The target is the DUF3263 domain-containing protein from Segniliparus rotundus.

Target sequence: MIAGMKNAFGLDPLSADRLAFERLWFKTGAGKESAIRARFGESPVAYFQALNRLLDDPAAYRADPVLVKRLRRLRSARERVRRAA

Starting binder sequence: MKVTKEEKEELKRLLELLRGPIGDPEEMADNFIEYLKELFEVAKDPARNSPFIAAIVTGIGGGAPSNLSPEEKKEAMERLFKLIKRIFKRNSQ

All structures and binding outcomes here are computer predictions, not laboratory measurements.

Step 1 is Phe52Trp, and predicted binding is about the same. In helix 3 of the parent (the best design so far, here the starting binder), Phe52 only grazes the target's Ala63 and Asp64. The variant cannot be placed reliably on the target, so what the larger ring does there is unknown.

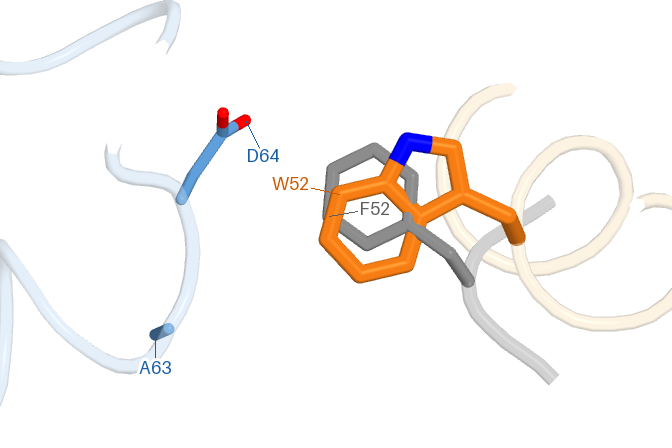
Phe52Trp near the target's Ala63 and Asp64, with the old side chain in gray, the new one in orange and target residues in blue. Here and below, any dashes link polar atoms that lie close in one sampled model; the text goes by what most predictions agree on, which may be fewer bonds.

Step 2, Leu39Tyr in helix 2, leaves predicted binding essentially unchanged. Leucine and tyrosine both just brush the target's Val66, so the ring finds little new surface. The binder's Asn31 picks up a contact with the target's Trp25, to no evident benefit, and the parent stays.

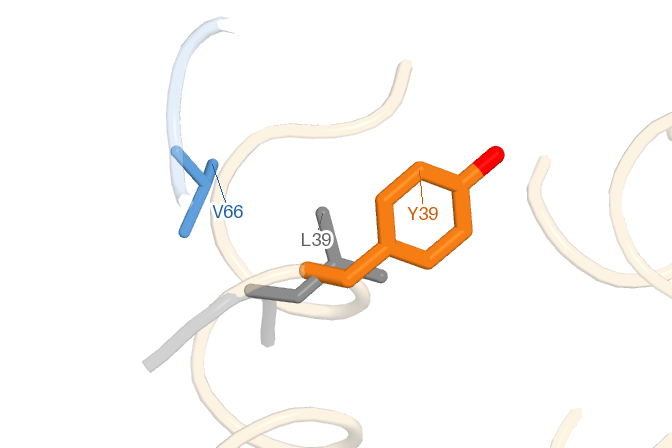
Leu39Tyr beside the target's Val66.

With Glu27Trp in step 3, the binder is predicted to bind more weakly. Glu27, in helix 2, rests against the target's Trp25. A second tryptophan might seem a natural stacking partner, but the variant has no dependable pose, and the ring may be too bulky for the spot.

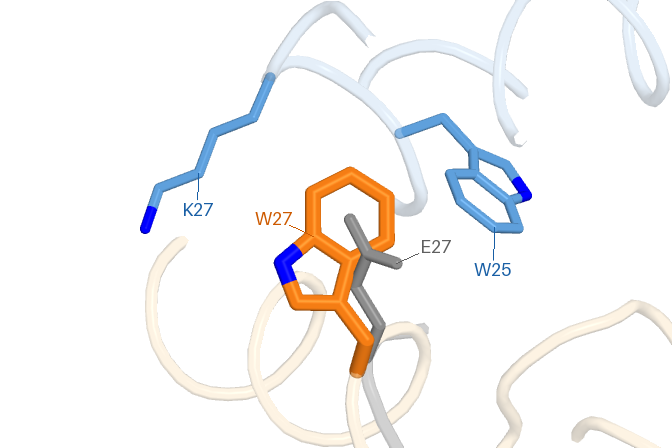
Glu27Trp overlaid on the parent's pose, with the target's Trp25 and Lys27.

Step 4 combines Ile22Phe, Met28Tyr, Phe32Tyr and Tyr35Gln, and the prediction is weaker binding. In the parent, the loop residue Ile22 touches the target's Ala35, Met28 and Phe32 lie against its Leu24, and Tyr35 hydrogen-bonds to its Arg23 and Asp64. Crowding around that leucine or losing the Tyr35 ring could each hurt, but the new pose is uncertain and no single substitution can be blamed.

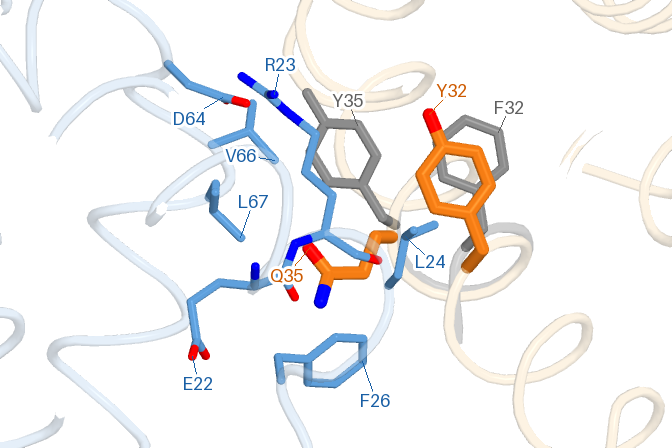
Tyr35Gln and Phe32Tyr overlaid on the parent's pose, near the target's Arg23, Leu24, Phe26, Asp64 and Leu67.

Step 5 brings Leu15Phe, Met28Ile, Phe32Ala and Ala64Ile, which together are predicted to bind more weakly. The first three positions all contact the target's Leu24, while the binder's Ala64 only skims the target's Arg39. Reshaping so much of the nonpolar surface around one leucine plausibly spoils the fit, though there is no trustworthy pose to confirm it.

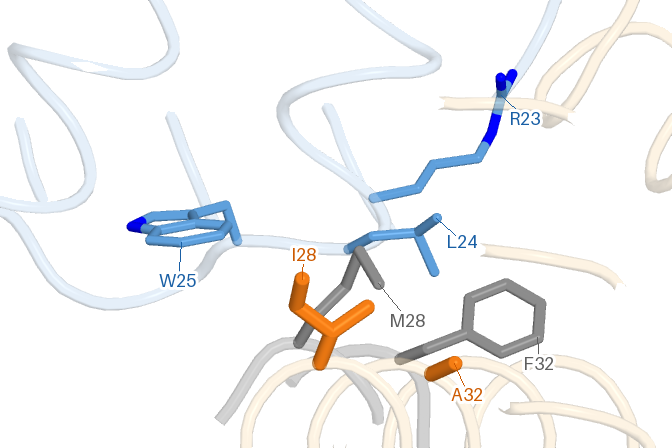
Met28Ile and Phe32Ala with the target's Arg23, Leu24 and Trp25.

Ile56Glu, step 6, weakens predicted binding. Ile56 in helix 3 leans on the target's Arg23, so a salt bridge looks possible, but the variant's placement is unresolved. The target's Asp64 is also nearby, and the new carboxylate may be repelled by it or be costly to bury.

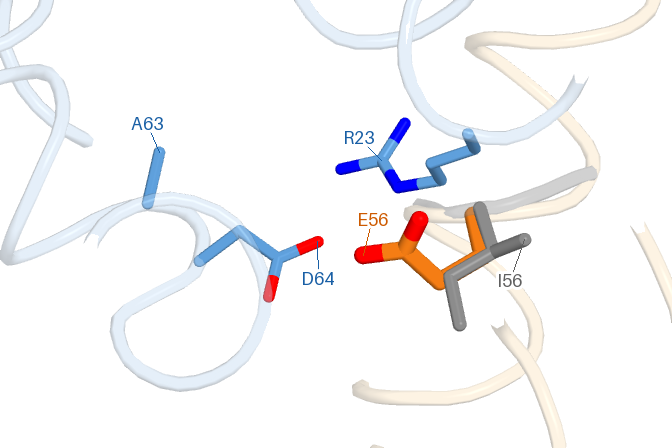
Ile56Glu overlaid on the parent's pose, with the target's Arg23, Ala63 and Asp64.

Step 7 makes Tyr35Glu alone, and the variant is predicted to bind more weakly. Tyr35 in helix 2 lies against the target's Arg23, Asp64 and Leu67 while hydrogen-bonding to the first two. No reliable pose emerges, but glutamate lacks the ring and would bring negative charge toward Asp64, either of which could explain the loss.

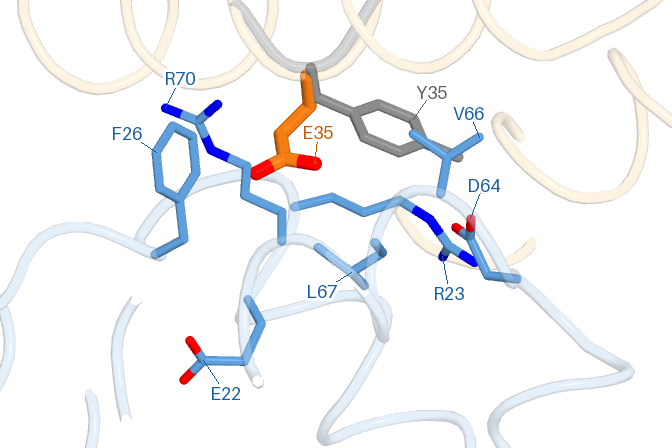
Tyr35Glu overlaid on the parent's pose, among the target's Arg23, Phe26, Asp64 and Leu67.

Step 8 introduces Arg19Tyr, Ala47Glu, Phe52Tyr and Ala55Asn, and this design is predicted to bind more tightly. Arg19 in helix 1 touches the target's Leu24 and Arg39, putting two positive charges close together. Tyr19 removes that repulsion, keeps both contacts, extends to the target's Ala20 and Phe21, and forms hydrogen bonds with its Asp17, Arg39 and Phe21 backbone.

In helix 3, where Ala55 has no lasting contact, Asn55 reaches the target's Phe9 and hydrogen-bonds to the backbone of its Ala63. The binder's Ile22 also gains the target's Phe21, while neither Glu47 nor Tyr52 engages the target steadily. Positions 19 and 55 are the likeliest contributors, although this step cannot separate them. All four substitutions go into the new parent.

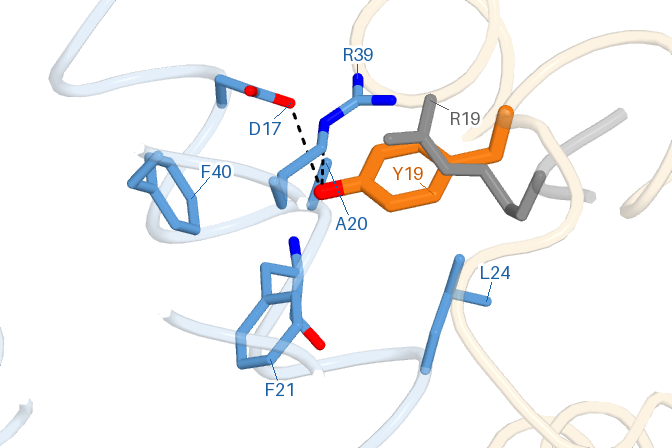
Arg19Tyr with the target's Asp17, Ala20, Phe21, Leu24, Arg39 and Phe40.

Step 9, Tyr19Ala, gives weaker predicted binding. Alanine loses the tyrosine's hydrogen bonds and retains only glancing contact with the target's Leu24 and Arg39. Since alanine is also uncharged, this suggests that tyrosine does more than relieve repulsion: its ring and hydroxyl contribute in their own right. Tyr19 stays.

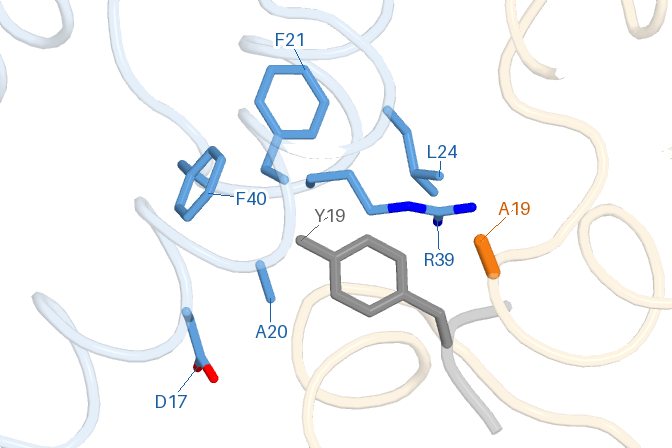
Tyr19Ala in the site formed by the target's Asp17, Ala20, Phe21, Leu24, Arg39 and Phe40.

In step 10, Leu15Tyr, Ile22Lys, Leu39Ile and Ala64Leu are together predicted to bind far more weakly. The parent's Leu15 and Ile22 make nonpolar contacts with the target's Leu24 and Phe21 respectively, whereas positions 39 and 64 are marginal. A lysine near the target's Phe21 and Arg39 is a reasonable suspect, but with several changes and no settled pose, that is only a guess.

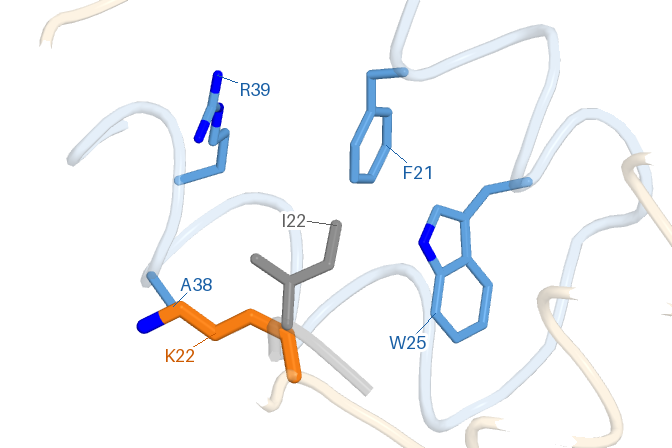
Ile22Lys near the target's Phe21, Trp25, Ala38 and Arg39.

Step 11 is Glu38Leu, which is predicted to bind more tightly. Glu38 in helix 2 lies against the target's Val66 and Arg70 and forms a salt bridge with its Arg73. Leucine gives up the bridge, keeps the other contacts and adds the target's Phe26. An exposed salt bridge is often worth little in water, so covering this largely nonpolar patch is probably the better trade.

Elsewhere, the binder's Asn31 moves its hydrogen bond from the target's Leu24 backbone to that of Lys27, Ile22 gains the target's Arg39, and Tyr19 loses contact with its Ala20. Leu38 is carried forward.

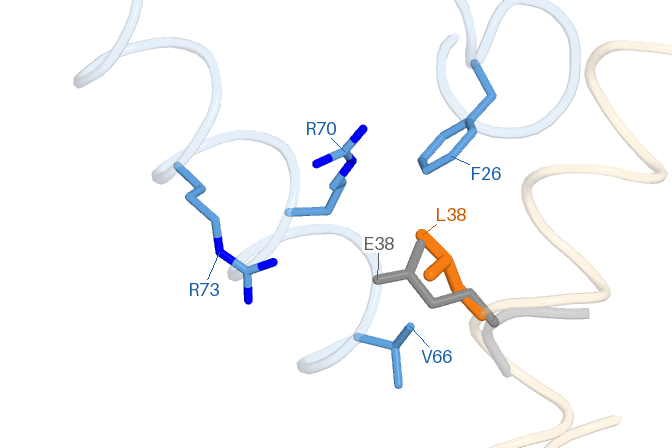
Glu38Leu with the target's Phe26, Val66, Arg70 and Arg73.

Met28Val in step 12 tightens predicted binding. In this parent, Met28 of helix 2 contacts the target's Leu24, whereas the shorter valine sits against Trp25. The binder's Ile22 meanwhile leaves the target's Arg39, settles against Leu24 and Trp25, and makes a backbone hydrogen bond to Trp25. The smaller side chain seems to let the binder's loop nestle closer. This variant becomes the parent.

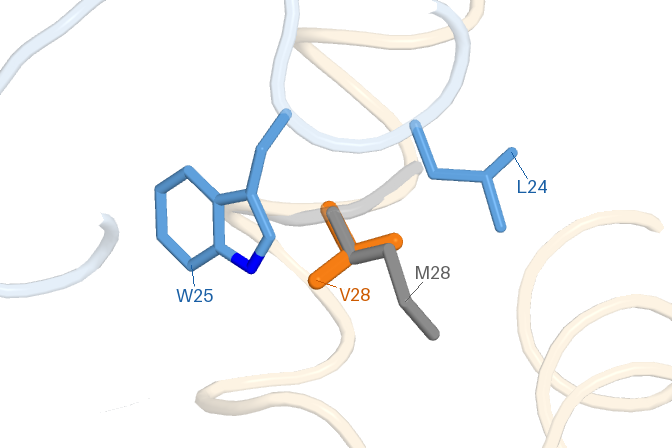
Met28Val beside the target's Leu24 and Trp25.

Step 13, Glu27Ala, makes no real difference to predicted binding. Alanine keeps only a faint touch on the target's Trp25, so the glutamate's charge and fuller contact appear dispensable. The parent keeps Glu27.

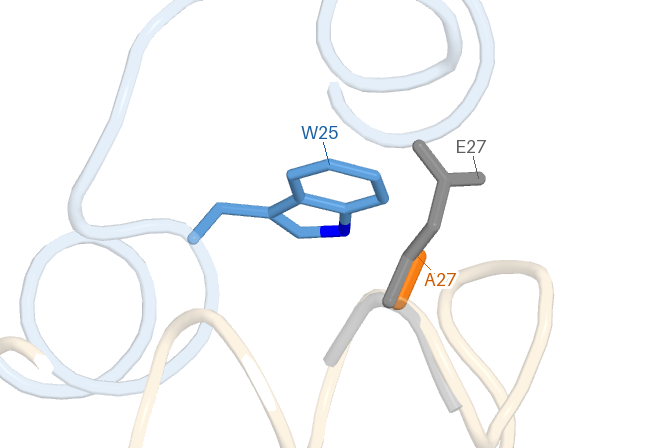
Glu27Ala next to the target's Trp25.

Step 14 applies Glu27Tyr, Glu34Met, Tyr35Lys and Gly59Lys, and predicted binding is much weaker. In the parent, Glu34 contacts the target's Phe26 and Lys27, and Gly59 in helix 3 sits just at its Ala20 and Arg23. Both new lysines could put positive charge near Arg23, the Tyr35 ring is lost, and another large ring arrives at position 27. The pose is too uncertain to say which matters most.

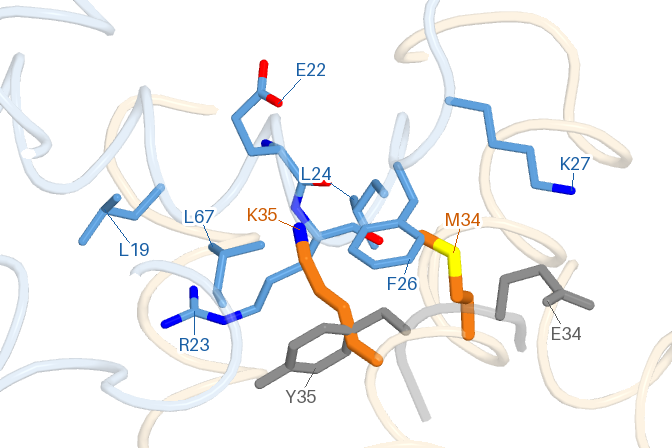
Tyr35Lys and Glu34Met overlaid on the parent's pose, near the target's Arg23, Phe26, Lys27 and Leu67.

For Arg48Leu, step 15, predicted binding holds about level. Neither side chain at this loop position makes sustained contact with the target, which fits the lack of effect. The substitution is not kept.

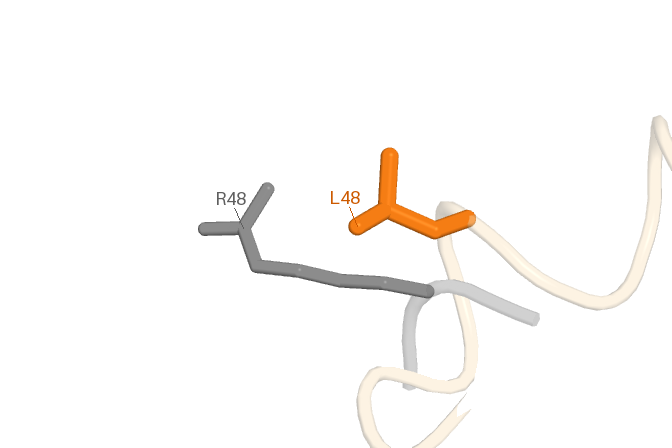
Arg48Leu, with no target residue close enough to be drawn.

Step 16 groups Tyr19Phe, Ile22Glu, Tyr35Phe and Asn55Leu, and the result is predicted to bind far more weakly. The phenylalanines lack the hydroxyls that can bond to the target's Asp17, Arg39 and Asp64, and leucine cannot replace the Asn55 amide's bond to the target's Ala63 backbone. Glu22 puts a charge where isoleucine meets the target's Phe21, Leu24 and Trp25. Any of these could be costly, and the variant offers no credible pose to help tell them apart.

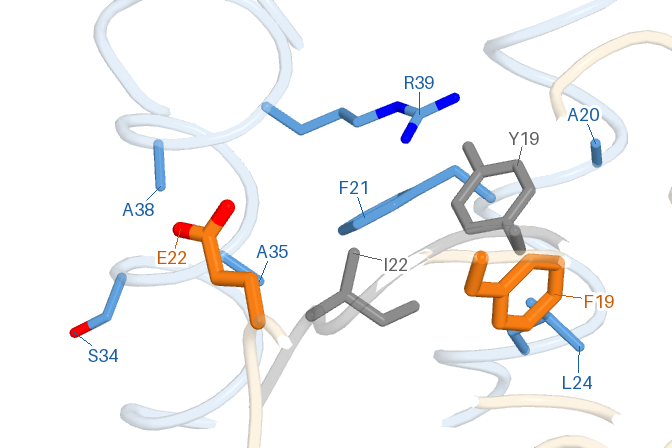
Tyr19Phe and Ile22Glu overlaid on the parent's pose, near the target's Phe21, Leu24, Ala35 and Arg39.

Step 17 is Ala64Ile on its own, with predicted binding about unchanged. This loop alanine only skims the target's Arg39, and isoleucine makes no persistent contact, so the extra nonpolar bulk apparently goes unused. The parent stands.

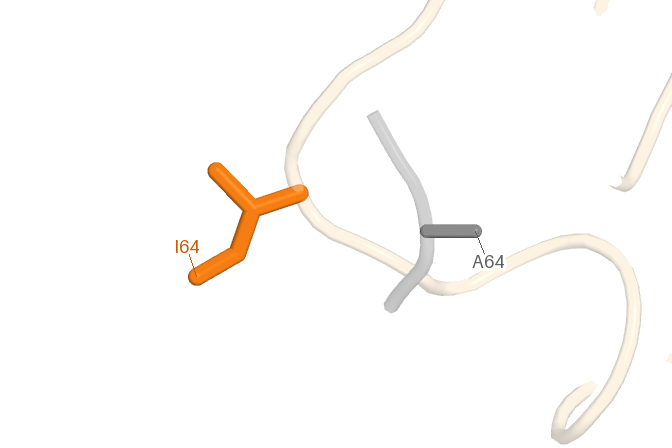
Ala64Ile with the parent overlaid on the variant's pose and no target residue close enough to be drawn.

Ile56Ala in step 18 is predicted to bind about as tightly as the parent. Most of the contact with the target's Arg23 disappears, while the binder's Tyr35 gains a hydrogen bond to that arginine, perhaps compensating. The earlier Ile56Glu result therefore probably reflects the added charge more than the missing isoleucine. Ile56 is retained.

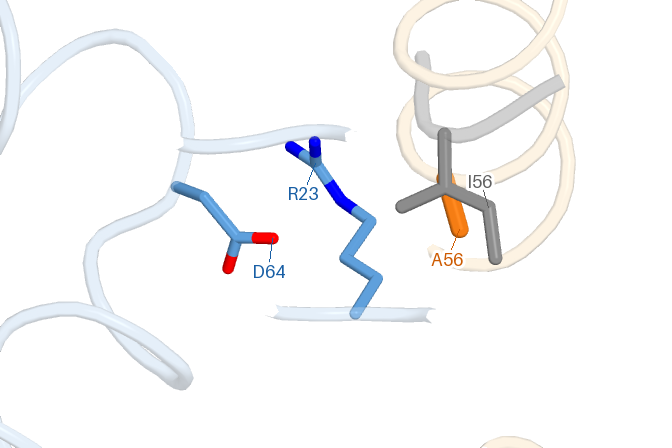
Ile56Ala with the target's Arg23 and Asp64.

Step 19, Glu27Leu, is predicted to bind more weakly. Leucine loses the glutamate's contact with the target's Trp25 and only brushes its Ala30. Alanine gives up most of that contact without penalty, so the contacts alone do not explain this. Taken with Glu27Trp, it suggests that large hydrophobic side chains suit the position poorly.

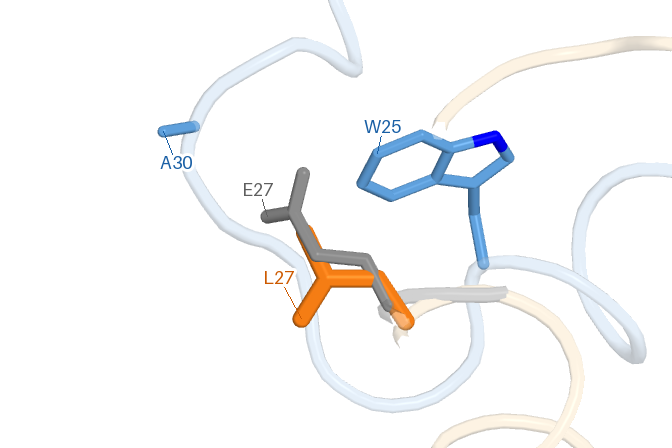
Glu27Leu near the target's Trp25 and Ala30.

The best design overall is the one from step 12, carrying Arg19Tyr, Met28Val, Glu38Leu, Ala47Glu, Phe52Tyr and Ala55Asn. It is predicted to bind far more tightly than the starting binder, and its interface is modelled with confidence.

Final binder sequence: MKVTKEEKEELKRLLELLYGPIGDPEEVADNFIEYLKLLFEVAKDPERNSPYIANIVTGIGGGAPSNLSPEEKKEAMERLFKLIKRIFKRNSQ

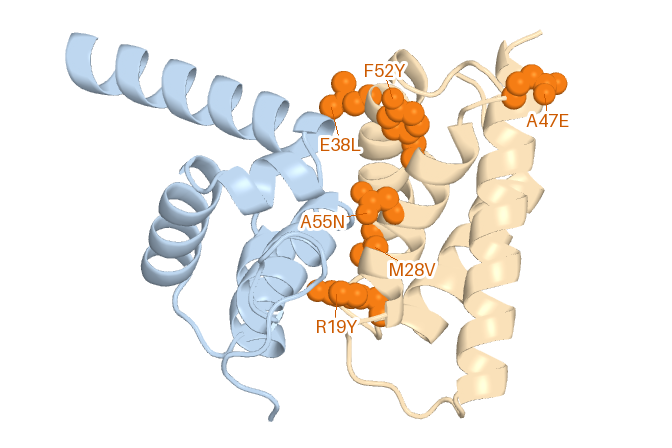
The final complex, with the target in pale blue, the binder in pale orange and the side chains that differ from the start as orange spheres.

The predictions favor a binder that fits closely around the target's Leu24, Trp25 and Phe26 loop, mostly with nonpolar side chains. The binder's Leu15, Ile22, Phe32 and Ile60 gather around Leu24, a compact valine at 28 meets Trp25, and Asn31 hydrogen-bonds to the loop's backbone. At binder position 38, leucine is preferred to glutamate for covering the target's Phe26, Val66 and Arg70.

Where the target mixes charged and nonpolar groups, the predictions favor tyrosine, which can both pack and hydrogen-bond: Tyr19 among the target's Asp17, Phe21 and Arg39, and Tyr35 among its Arg23, Asp64 and Leu67. The binder's Asn55 adds a bond to the target's backbone, though its benefit is never tested alone.

The predictions argue against shrinking Tyr19 to alanine, glutamate at binder positions 35 or 56, large hydrophobic residues at 27 and, less directly, positive charge facing the target's Arg39. Single substitutions at the binder's peripheral positions 39, 48, 52 and 64 leave predicted binding about where it was.